# Designing an antibody against a Papaver ubiquitin-like protein

The target is a ubiquitin-like domain-containing protein from Papaver: MSAVTSVGLEDYGTATREQAGFITVKVIYNVDKTEIFFRIRSNVQLCKLMIAYGARKDLDIKYLRFLFNGIVIKPHQTPIKLGMEDGDEIDCMQEVGGGGYAYANHQT

Starting antibody Fv, numbered sequentially along each chain: VH: QVQLVQSGAEVKKPGASVKVSCKASGYTFTDYVIHWVRQAPGQGLEWMGRIDPVFGITKYAPRLQDRVTMTRDTSTSTVYMELSSLRSEDTAVYYCASGEIGPEYWGQGTTVTVSS VL: DVVMTQSPLSLPVTLGQPASISCKSSQSLSPRKIAAYSNWFQQRPGQSPRRLIYQLSNRDPGVPDRFSGSGSGTDFTLKISRVEAEDVGVYYCLQMVQGADLFGQGTRLEIK

Folding the sequences together gives this model.
Amino acid sequence: MSAVTSVGLEDYGTATREQAGFITVKVIYNVDKTEIFFRIRSNVQLCKLMIAYGARKDLDIKYLRFLFNGIVIKPHQTPIKLGMEDGDEIDCMQEVGGGGYAYANHQT
Amino acid sequence: QVQLVQSGAEVKKPGASVKVSCKASGYTFTDYVIHWVRQAPGQGLEWMGRIDPVFGITKYAPRLQDRVTMTRDTSTSTVYMELSSLRSEDTAVYYCASGEIGPEYWGQGTTVTVSS
Amino acid sequence: DVVMTQSPLSLPVTLGQPASISCKSSQSLSPRKIAAYSNWFQQRPGQSPRRLIYQLSNRDPGVPDRFSGSGSGTDFTLKISRVEAEDVGVYYCLQMVQGADLFGQGTRLEIK
Repeated sequence: MSAVTSVGLEDYGTATREQAGFITVKVIYNVDKTEIFFRIRSNVQLCKLMIAYGARKDLDIKYLRFLFNGIVIKPHQTPIKLGMEDGDEIDCMQEVGGGGYAYANHQT
Repeated sequence: QVQLVQSGAEVKKPGASVKVSCKASGYTFTDYVIHWVRQAPGQGLEWMGRIDPVFGITKYAPRLQDRVTMTRDTSTSTVYMELSSLRSEDTAVYYCASGEIGPEYWGQGTTVTVSS
Repeated sequence: DVVMTQSPLSLPVTLGQPASISCKSSQSLSPRKIAAYSNWFQQRPGQSPRRLIYQLSNRDPGVPDRFSGSGSGTDFTLKISRVEAEDVGVYYCLQMVQGADLFGQGTRLEIK
């Protein structure tokens, strides 16, 4: 794999990974439509947002699925890599564990 | 060695429906969104829509949204694209594609011919 | 309605010479969105499309170094530094933002 030699070709302007600015993003929970805003560096690994979100909502993040622009967010991805900007929205969804969410929806 | 294997060619009459399957292997099926793209003879690529395999959440191209339905079966790692009320202009090769960021891996294509 | 305009649509090139294909969205996108969601595909006759470039400038594995991608304002560009006979085919841009993915019309590259 020769990926190391291409690092310099992705420099857009003066910003570096360490100098990336902050953005504010909104996380919307699909169960109750609550919204939580996070101010994060645009180069942070999004696992940190997921962990902070789980702590804030008192939810176990291994049962959550985070989507942005139709893309499943992976823990190592960053706002810059996903093209997130100030004011963008992330959908937080609860993953189905063997049909449990369908039963819960039926009950309500 | 991600693979997307599609169902075989179809010949249909105008007004019928077609359902094309796409079976994924070589990766965890729920990790990536699946796209459908078609190409009429001698024409360019037309994005039809995408489906999230976990929740079945779809997004369809506006000009097809009244006729296209995408579904999935997680037990067989398979997505389906169904196009109803077929017209001659729906004659095309239909592709499924998958990937972490957009359509990286492509199926072999399924030829659908609509003729009277 | 958002359209992707690809230019040129036909590109005859002499072997060994450079080639350049550009793509433009009718709707303005920020540089970050262009960088995240601009892609290039190659389709040889009778084959499925093959992605060459993702996220504006990253080559997929196995794509030769003579292919490169870049962006300027609302435009993004695929360049081939020296065209080879195997490069014959149709090239498509794709942009995945705006609620739906949009392909350009295609550029047919031929050796003259």

Every structure here, and every gain, loss or neutral effect, is computed rather than measured.

## The loops around target Arg65 and Leu82

Problem: What happens with heavy-chain Glu100 to Asp, plus light-chain Tyr37 to Phe and Asn58 to Glu?

Solution: The variant is predicted to destabilize the complex greatly. In the starting design, Glu100 hydrogen-bonds to target Gln77, while Tyr37 lies against target Ile71 and Leu82 and hydrogen-bonds to the latter's backbone. Asn58 has no consistent partner. Asp has less reach and Phe lacks the hydroxyl, so both bonds may suffer, but no reliable pose emerges to confirm this.

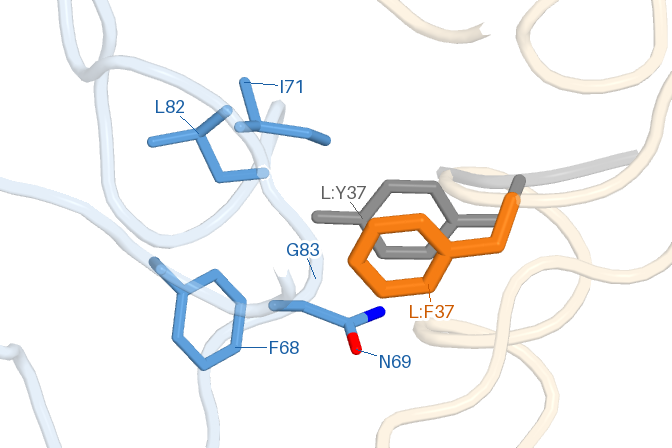
Light-chain Tyr37 to Phe, with the old side chain gray, the new one orange, and target residues including Ile71 and Leu82 blue. Only one of the repeated predictions is pictured each time, with dashes for its possible hydrogen bonds; the text counts only contacts that most of the models share.

Problem: How does the starting design respond to heavy-chain Phe55 to Tyr and Glu100 to Gln, with light-chain Arg32 to His?

Solution: Together they are predicted to destabilize the complex. Originally, Phe55 rests on target Arg65, Met93, Gln94 and Glu95, Glu100 bonds to target Gln77, and Arg32 meets target Gly83, Glu85 and the Met84 backbone. The shorter His may lose that reach, but the variant's placement is uncertain and no single mutation can be blamed.

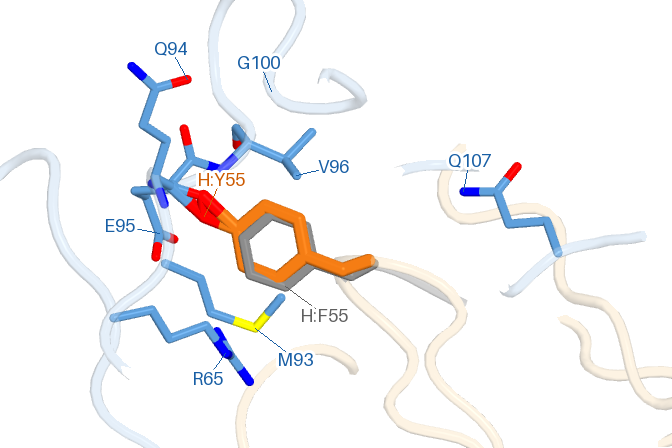
Heavy-chain Phe55 to Tyr, with target Arg65, Met93, Gln94 and Glu95.

Problem: What about heavy-chain Thr30 to Asn, with light-chain Leu56 to Phe, Ser57 to Thr and Val97 to Thr?

Solution: Predicted stability is essentially unchanged, so the starting design stays. Heavy-chain residue 30 bonds to target Arg65 through its backbone, which Asn does too. Light-chain residues 56 and 57 still lack lasting contacts, and 97 still grazes target Asn69. Elsewhere, heavy-chain Glu100 gains contact with target Lys74 as heavy-chain Ile101 leaves target Ile71.

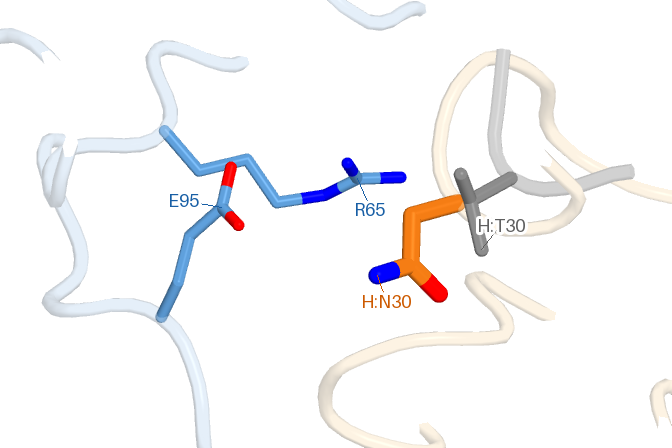
Heavy-chain Thr30 to Asn, with target Arg65 and Glu95.

## CDR-H2 and the other contact loops

Problem: What follows from heavy-chain Pro53 to Glu, Phe55 to Pro and Ile57 to Phe?

Solution: This variant is predicted to stabilize the complex and becomes the best design so far. Residue 53 loses a faint touch on target Arg65, Pro55 keeps only Arg65 among its partners, and residue 57 trades target Met93 for Arg65 and Leu67.

The antibody shifts, and light-chain Gln98 and Gly99 gain hydrogen bonds to target Asn69. Target Arg65 loses its bond to heavy-chain Thr30 and its salt bridge to heavy-chain Asp52. The benefit may come from the broad Phe57 ring, the new pose or both.

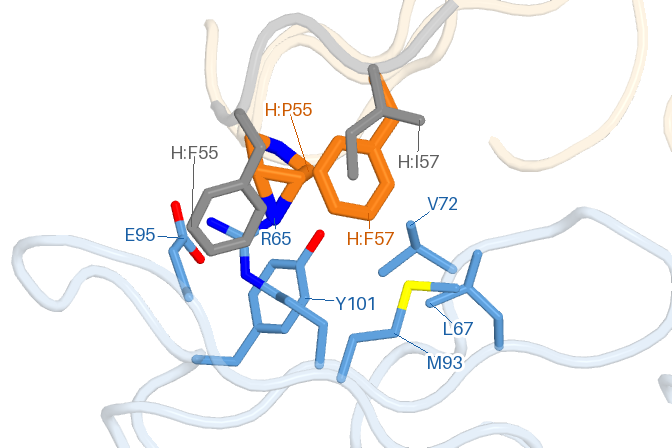
Heavy-chain Phe55 to Pro and Ile57 to Phe near target Arg65, Leu67 and Met93, with the old binder laid onto the new pose.

Problem: On that background, what do heavy-chain Pro55 to Leu and Phe57 to Thr do alongside light-chain Lys33 to Arg and Ala36 to Arg?

Solution: They are predicted to destabilize the complex severely, and no dependable pose is found. Pro55 and Phe57 had covered target Arg65, while Lys33 paired with target Glu85 and Asp88 and bonded to the Gly83 backbone. Thr offers less surface than Phe, and Arg may not fit where Ala36 skimmed target Lys81, Leu82 and Gly83.

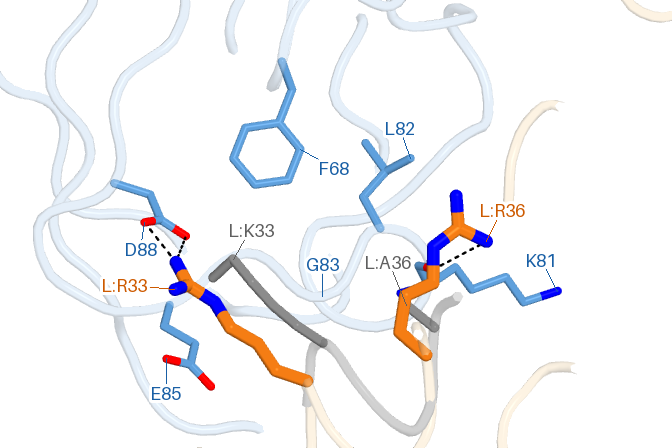
Light-chain Lys33 to Arg and Ala36 to Arg, with target Leu82, Gly83, Glu85 and Asp88.

Problem: How do heavy-chain Arg50 to Lys, Pro55 to Val and Phe57 to Pro fare?

Solution: A large destabilization is predicted. In the best design so far, Arg50 bonds to the target Gly70 backbone and leans on target Ile71, while Pro55 and Phe57 meet target Arg65. The new contacts are unresolved, but Lys lacks the branched hydrogen-bonding group of Arg, and Pro57 removes an aromatic face and may distort the loop.

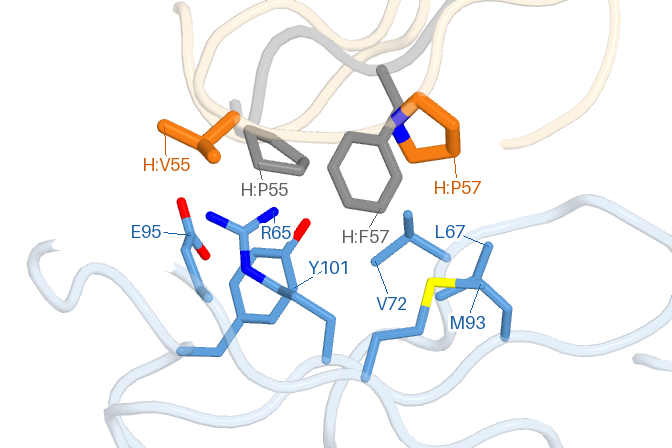
Heavy-chain Phe57 to Pro and Pro55 to Val, laid onto the earlier pose near target Arg65 and Leu67.

Problem: What is the effect of heavy-chain Glu100 to Ser, with light-chain Ala36 to Tyr and Tyr37 to Ile?

Solution: The combination is predicted to destabilize the complex strongly and cannot be placed reliably. Beforehand, Glu100 and Ala36 only brush the target, whereas Tyr37 contacts target Asn69, Ile71 and Leu82. Ile cannot replace its hydroxyl, and a bulky Tyr36 may crowd the same patch.

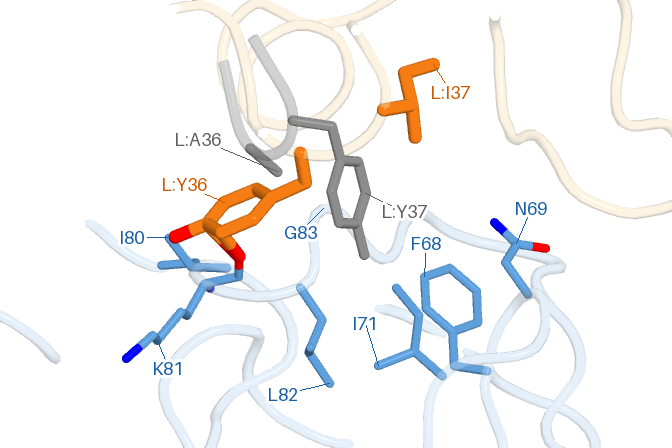
Light-chain Ala36 to Tyr and Tyr37 to Ile, with target Asn69, Ile71 and Leu82.

Problem: What does heavy-chain Asp52 to Glu do alone?

Solution: It is predicted to destabilize the complex. Glu keeps Asp's contact with target Val72, adding a bond to its backbone and a salt bridge to target Lys74. However, light-chain Lys33 loses its salt bridge to target Glu85, and light-chain Gln98 loses a bond to target Asn69. These distant losses appear to outweigh the local gains.

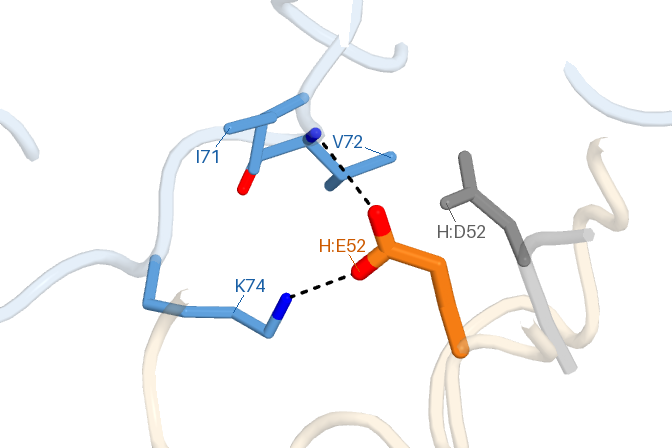
Heavy-chain Asp52 to Glu, with target Ile71, Val72 and Lys74.

Problem: What comes of heavy-chain Phe57 to Tyr and Glu100 to Gln, with light-chain Tyr37 to Phe and Val97 to Arg?

Solution: The complex is predicted to be greatly destabilized, with no trustworthy pose. Phe57 had rested on target Arg65 and Leu67, while Glu100 and Val97 had only marginal contacts. Losing the Tyr37 bond to target Leu82 is again a plausible cause, though a large charged Arg beside target Asn69 could also interfere.

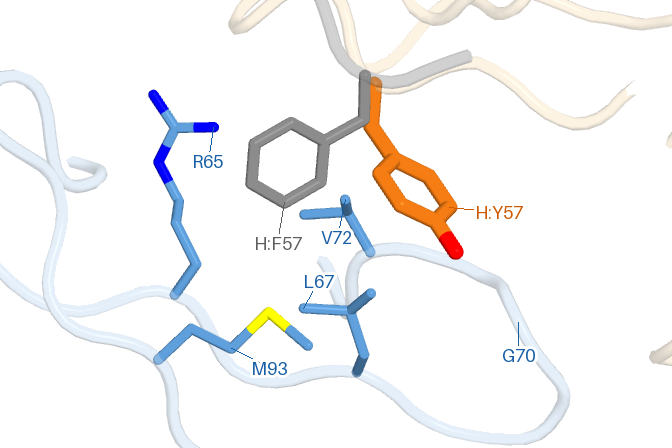
Heavy-chain Phe57 to Tyr, laid onto the earlier pose near target Arg65, Leu67 and Met93.

## The patches at target Glu85 and Met93

Problem: How does light-chain Ser30 to Tyr affect the design?

Solution: This one mutation is predicted to destabilize the complex sharply. Ser30 hydrogen-bonds to target Glu85. Tyr also has a hydroxyl, but carries it much farther out on a rigid ring. A poor fit is likely, although the variant's contacts cannot be established.

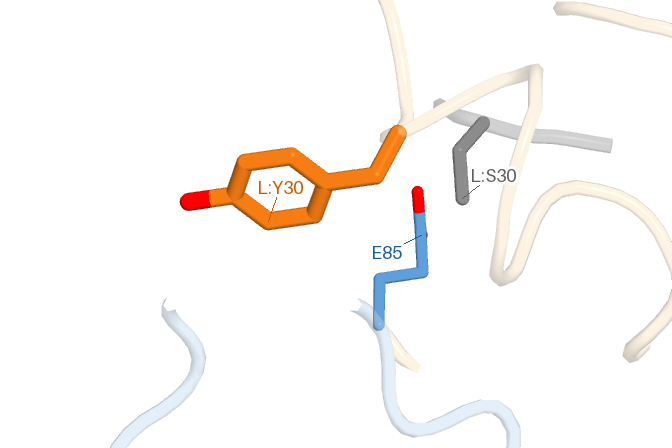
Light-chain Ser30 to Tyr, laid onto the earlier pose beside target Glu85.

Problem: What about heavy-chain Glu53 to Pro and Pro55 to Tyr, with light-chain Arg32 to Lys and Gln98 to His?

Solution: These mutations are predicted to stabilize the complex, and all are carried forward. Where Pro55 touched only target Arg65, Tyr also covers Met93, Gln94 and Glu95 and bonds to the Tyr63 backbone. Residue 53 still has no firm contact, Lys32 stays against target Gly83 and Glu85, and His98 keeps only the backbone bond to target Asn69.

The pose shifts, restoring the links from heavy-chain Thr30 and Asp52 to target Arg65, while heavy-chain Phe57 leaves target Leu67. Tyr55 plausibly contributes, but it also appeared in an earlier destabilizing combination, so the accompanying residues seem to matter.

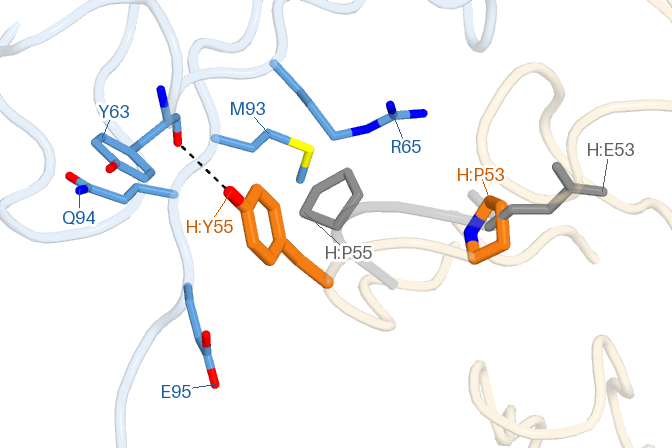
Heavy-chain Pro55 to Tyr and Glu53 to Pro near target Tyr63, Arg65 and Met93, with the old binder laid onto the new pose.

## The surface facing target Arg65, Val72 and Lys74

Problem: What does heavy-chain Val33 to Leu change?

Solution: It is predicted to stabilize the complex, giving a new best design so far. Val scarcely reaches target Leu67, Gly70 and Val72, whereas Leu settles against Gly70 and Val72. The extra carbon probably fills a nonpolar gap, enough to offset a lost contact between light-chain Met96 and target Ile71.

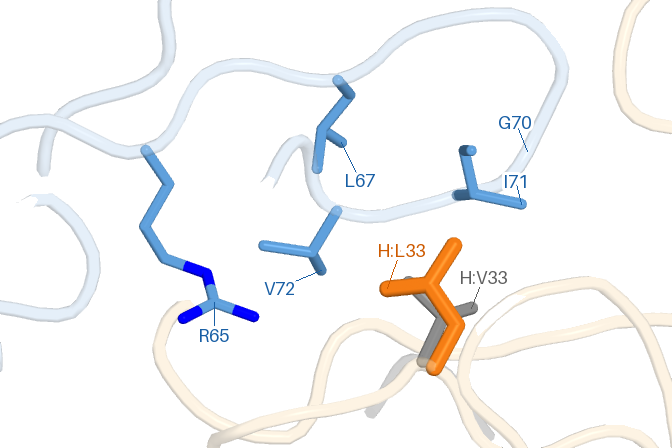
Heavy-chain Val33 to Leu, with target Leu67, Gly70 and Val72.

Problem: What results from heavy-chain Asp31 to Glu and Pro53 to Arg, with light-chain Ala36 to Thr?

Solution: The variant is predicted to destabilize the complex greatly. Asp31 held target Lys74 by a salt bridge and a backbone bond, and Glu keeps neither despite its equal charge. Arg53 finds no steady partner, while Thr36 adds target Gly83 to its Leu82 contact. The antibody moves, taking heavy-chain Leu33 from target Gly70 and Val72 to Ile71. Disrupted CDR-H1 contacts probably matter, whichever mutation triggers the change.

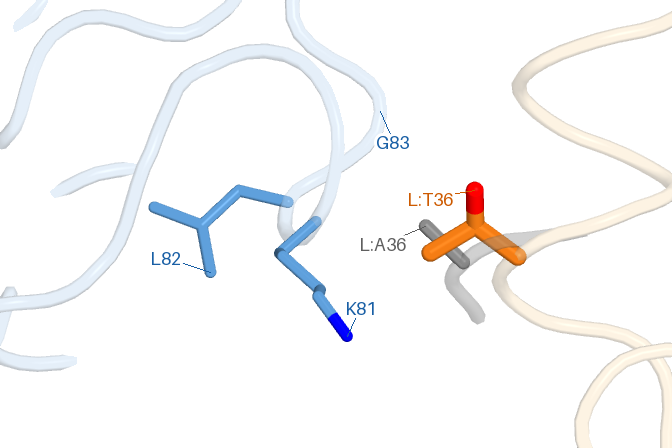
Light-chain Ala36 to Thr, with target Lys81, Leu82 and Gly83.

Problem: How do heavy-chain Asp31 to Tyr, Arg50 to Glu and Pro53 to Gln compare with the best design so far?

Solution: Strong destabilization is predicted, and the pose is unresolved. Tyr removes the charge that paired with target Lys74, Glu reverses the charge resting on target Gly70, and Gln may loosen the loop where Pro grazed target Arg65. Any of these could contribute.

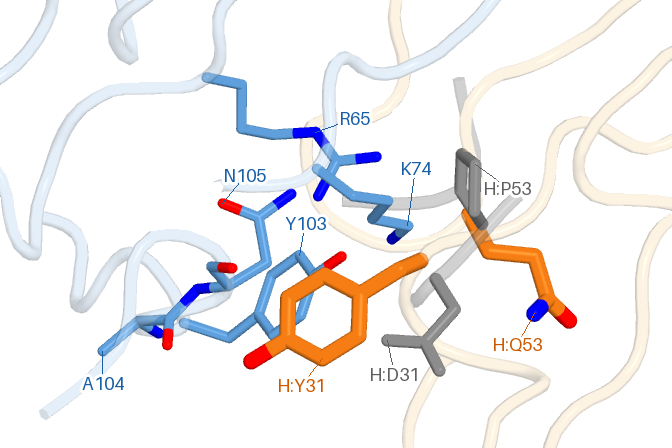
Heavy-chain Asp31 to Tyr and Pro53 to Gln, laid onto the earlier pose near target Arg65 and Lys74.

Problem: What happens with heavy-chain Val54 to Gln?

Solution: It is predicted to destabilize the complex severely. Gln lies against target Arg65 as Val did and adds a hydrogen bond to it. Yet heavy-chain Asp52 loses its packing against that arginine, and heavy-chain Tyr55 its bond to target Tyr63. The longer polar side chain may unsettle its neighbours, though the contacts only partly explain so large an effect.

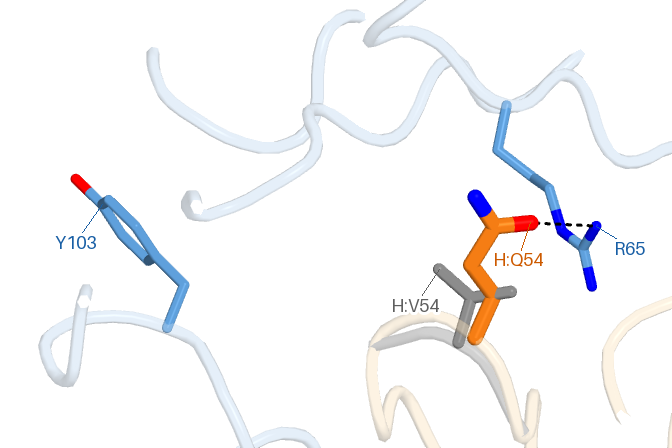
Heavy-chain Val54 to Gln, with target Arg65 and Tyr103.

## The whole interface

The best design overall carries heavy-chain Val33 to Leu, Phe55 to Tyr and Ile57 to Phe, plus light-chain Arg32 to Lys and Gln98 to His. Its interface is modelled with confidence, and its complex is predicted to be far more stable than the starting one.

Final sequence: VH: QVQLVQSGAEVKKPGASVKVSCKASGYTFTDYLIHWVRQAPGQGLEWMGRIDPVYGFTKYAPRLQDRVTMTRDTSTSTVYMELSSLRSEDTAVYYCASGEIGPEYWGQGTTVTVSS VL: DVVMTQSPLSLPVTLGQPASISCKSSQSLSPKKIAAYSNWFQQRPGQSPRRLIYQLSNRDPGVPDRFSGSGSGTDFTLKISRVEAEDVGVYYCLQMVHGADLFGQGTRLEIK

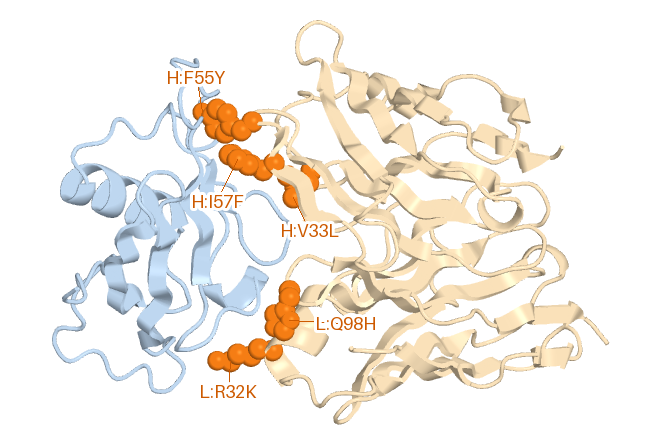
The final complex, with the target pale blue, the binder pale orange and side chains that differ from the start as orange spheres.

On the heavy-chain side, the predictions favor surrounding target Arg65 with a short acidic Asp52, a compact nonpolar Val54 and an aromatic Tyr55, with Phe57 on target Met93. They also favor hydrophobic Leu33 against target Gly70 and Val72, Arg50 beside Gly70, and Asp31 paired with target Lys74.

On the light-chain side, they favor small polar Ser30 and positive Lys33 at the acidic patch of target Glu85 and Asp88. Small Ala36 and hydroxyl-bearing Tyr37 meet target Leu82, and the CDR-L3 backbone bonds to target Asn69.

The evidence is clearest for heavy-chain positions 33, 52 and 54 and light-chain position 30, each mutated alone, while the other preferences are inferred from combinations. The predictions argue against a bulky ring at light-chain 30, against removing the light-chain Tyr37 hydroxyl, and against lengthening heavy-chain 52 or 54 to gain a polar bond at the expense of existing contacts.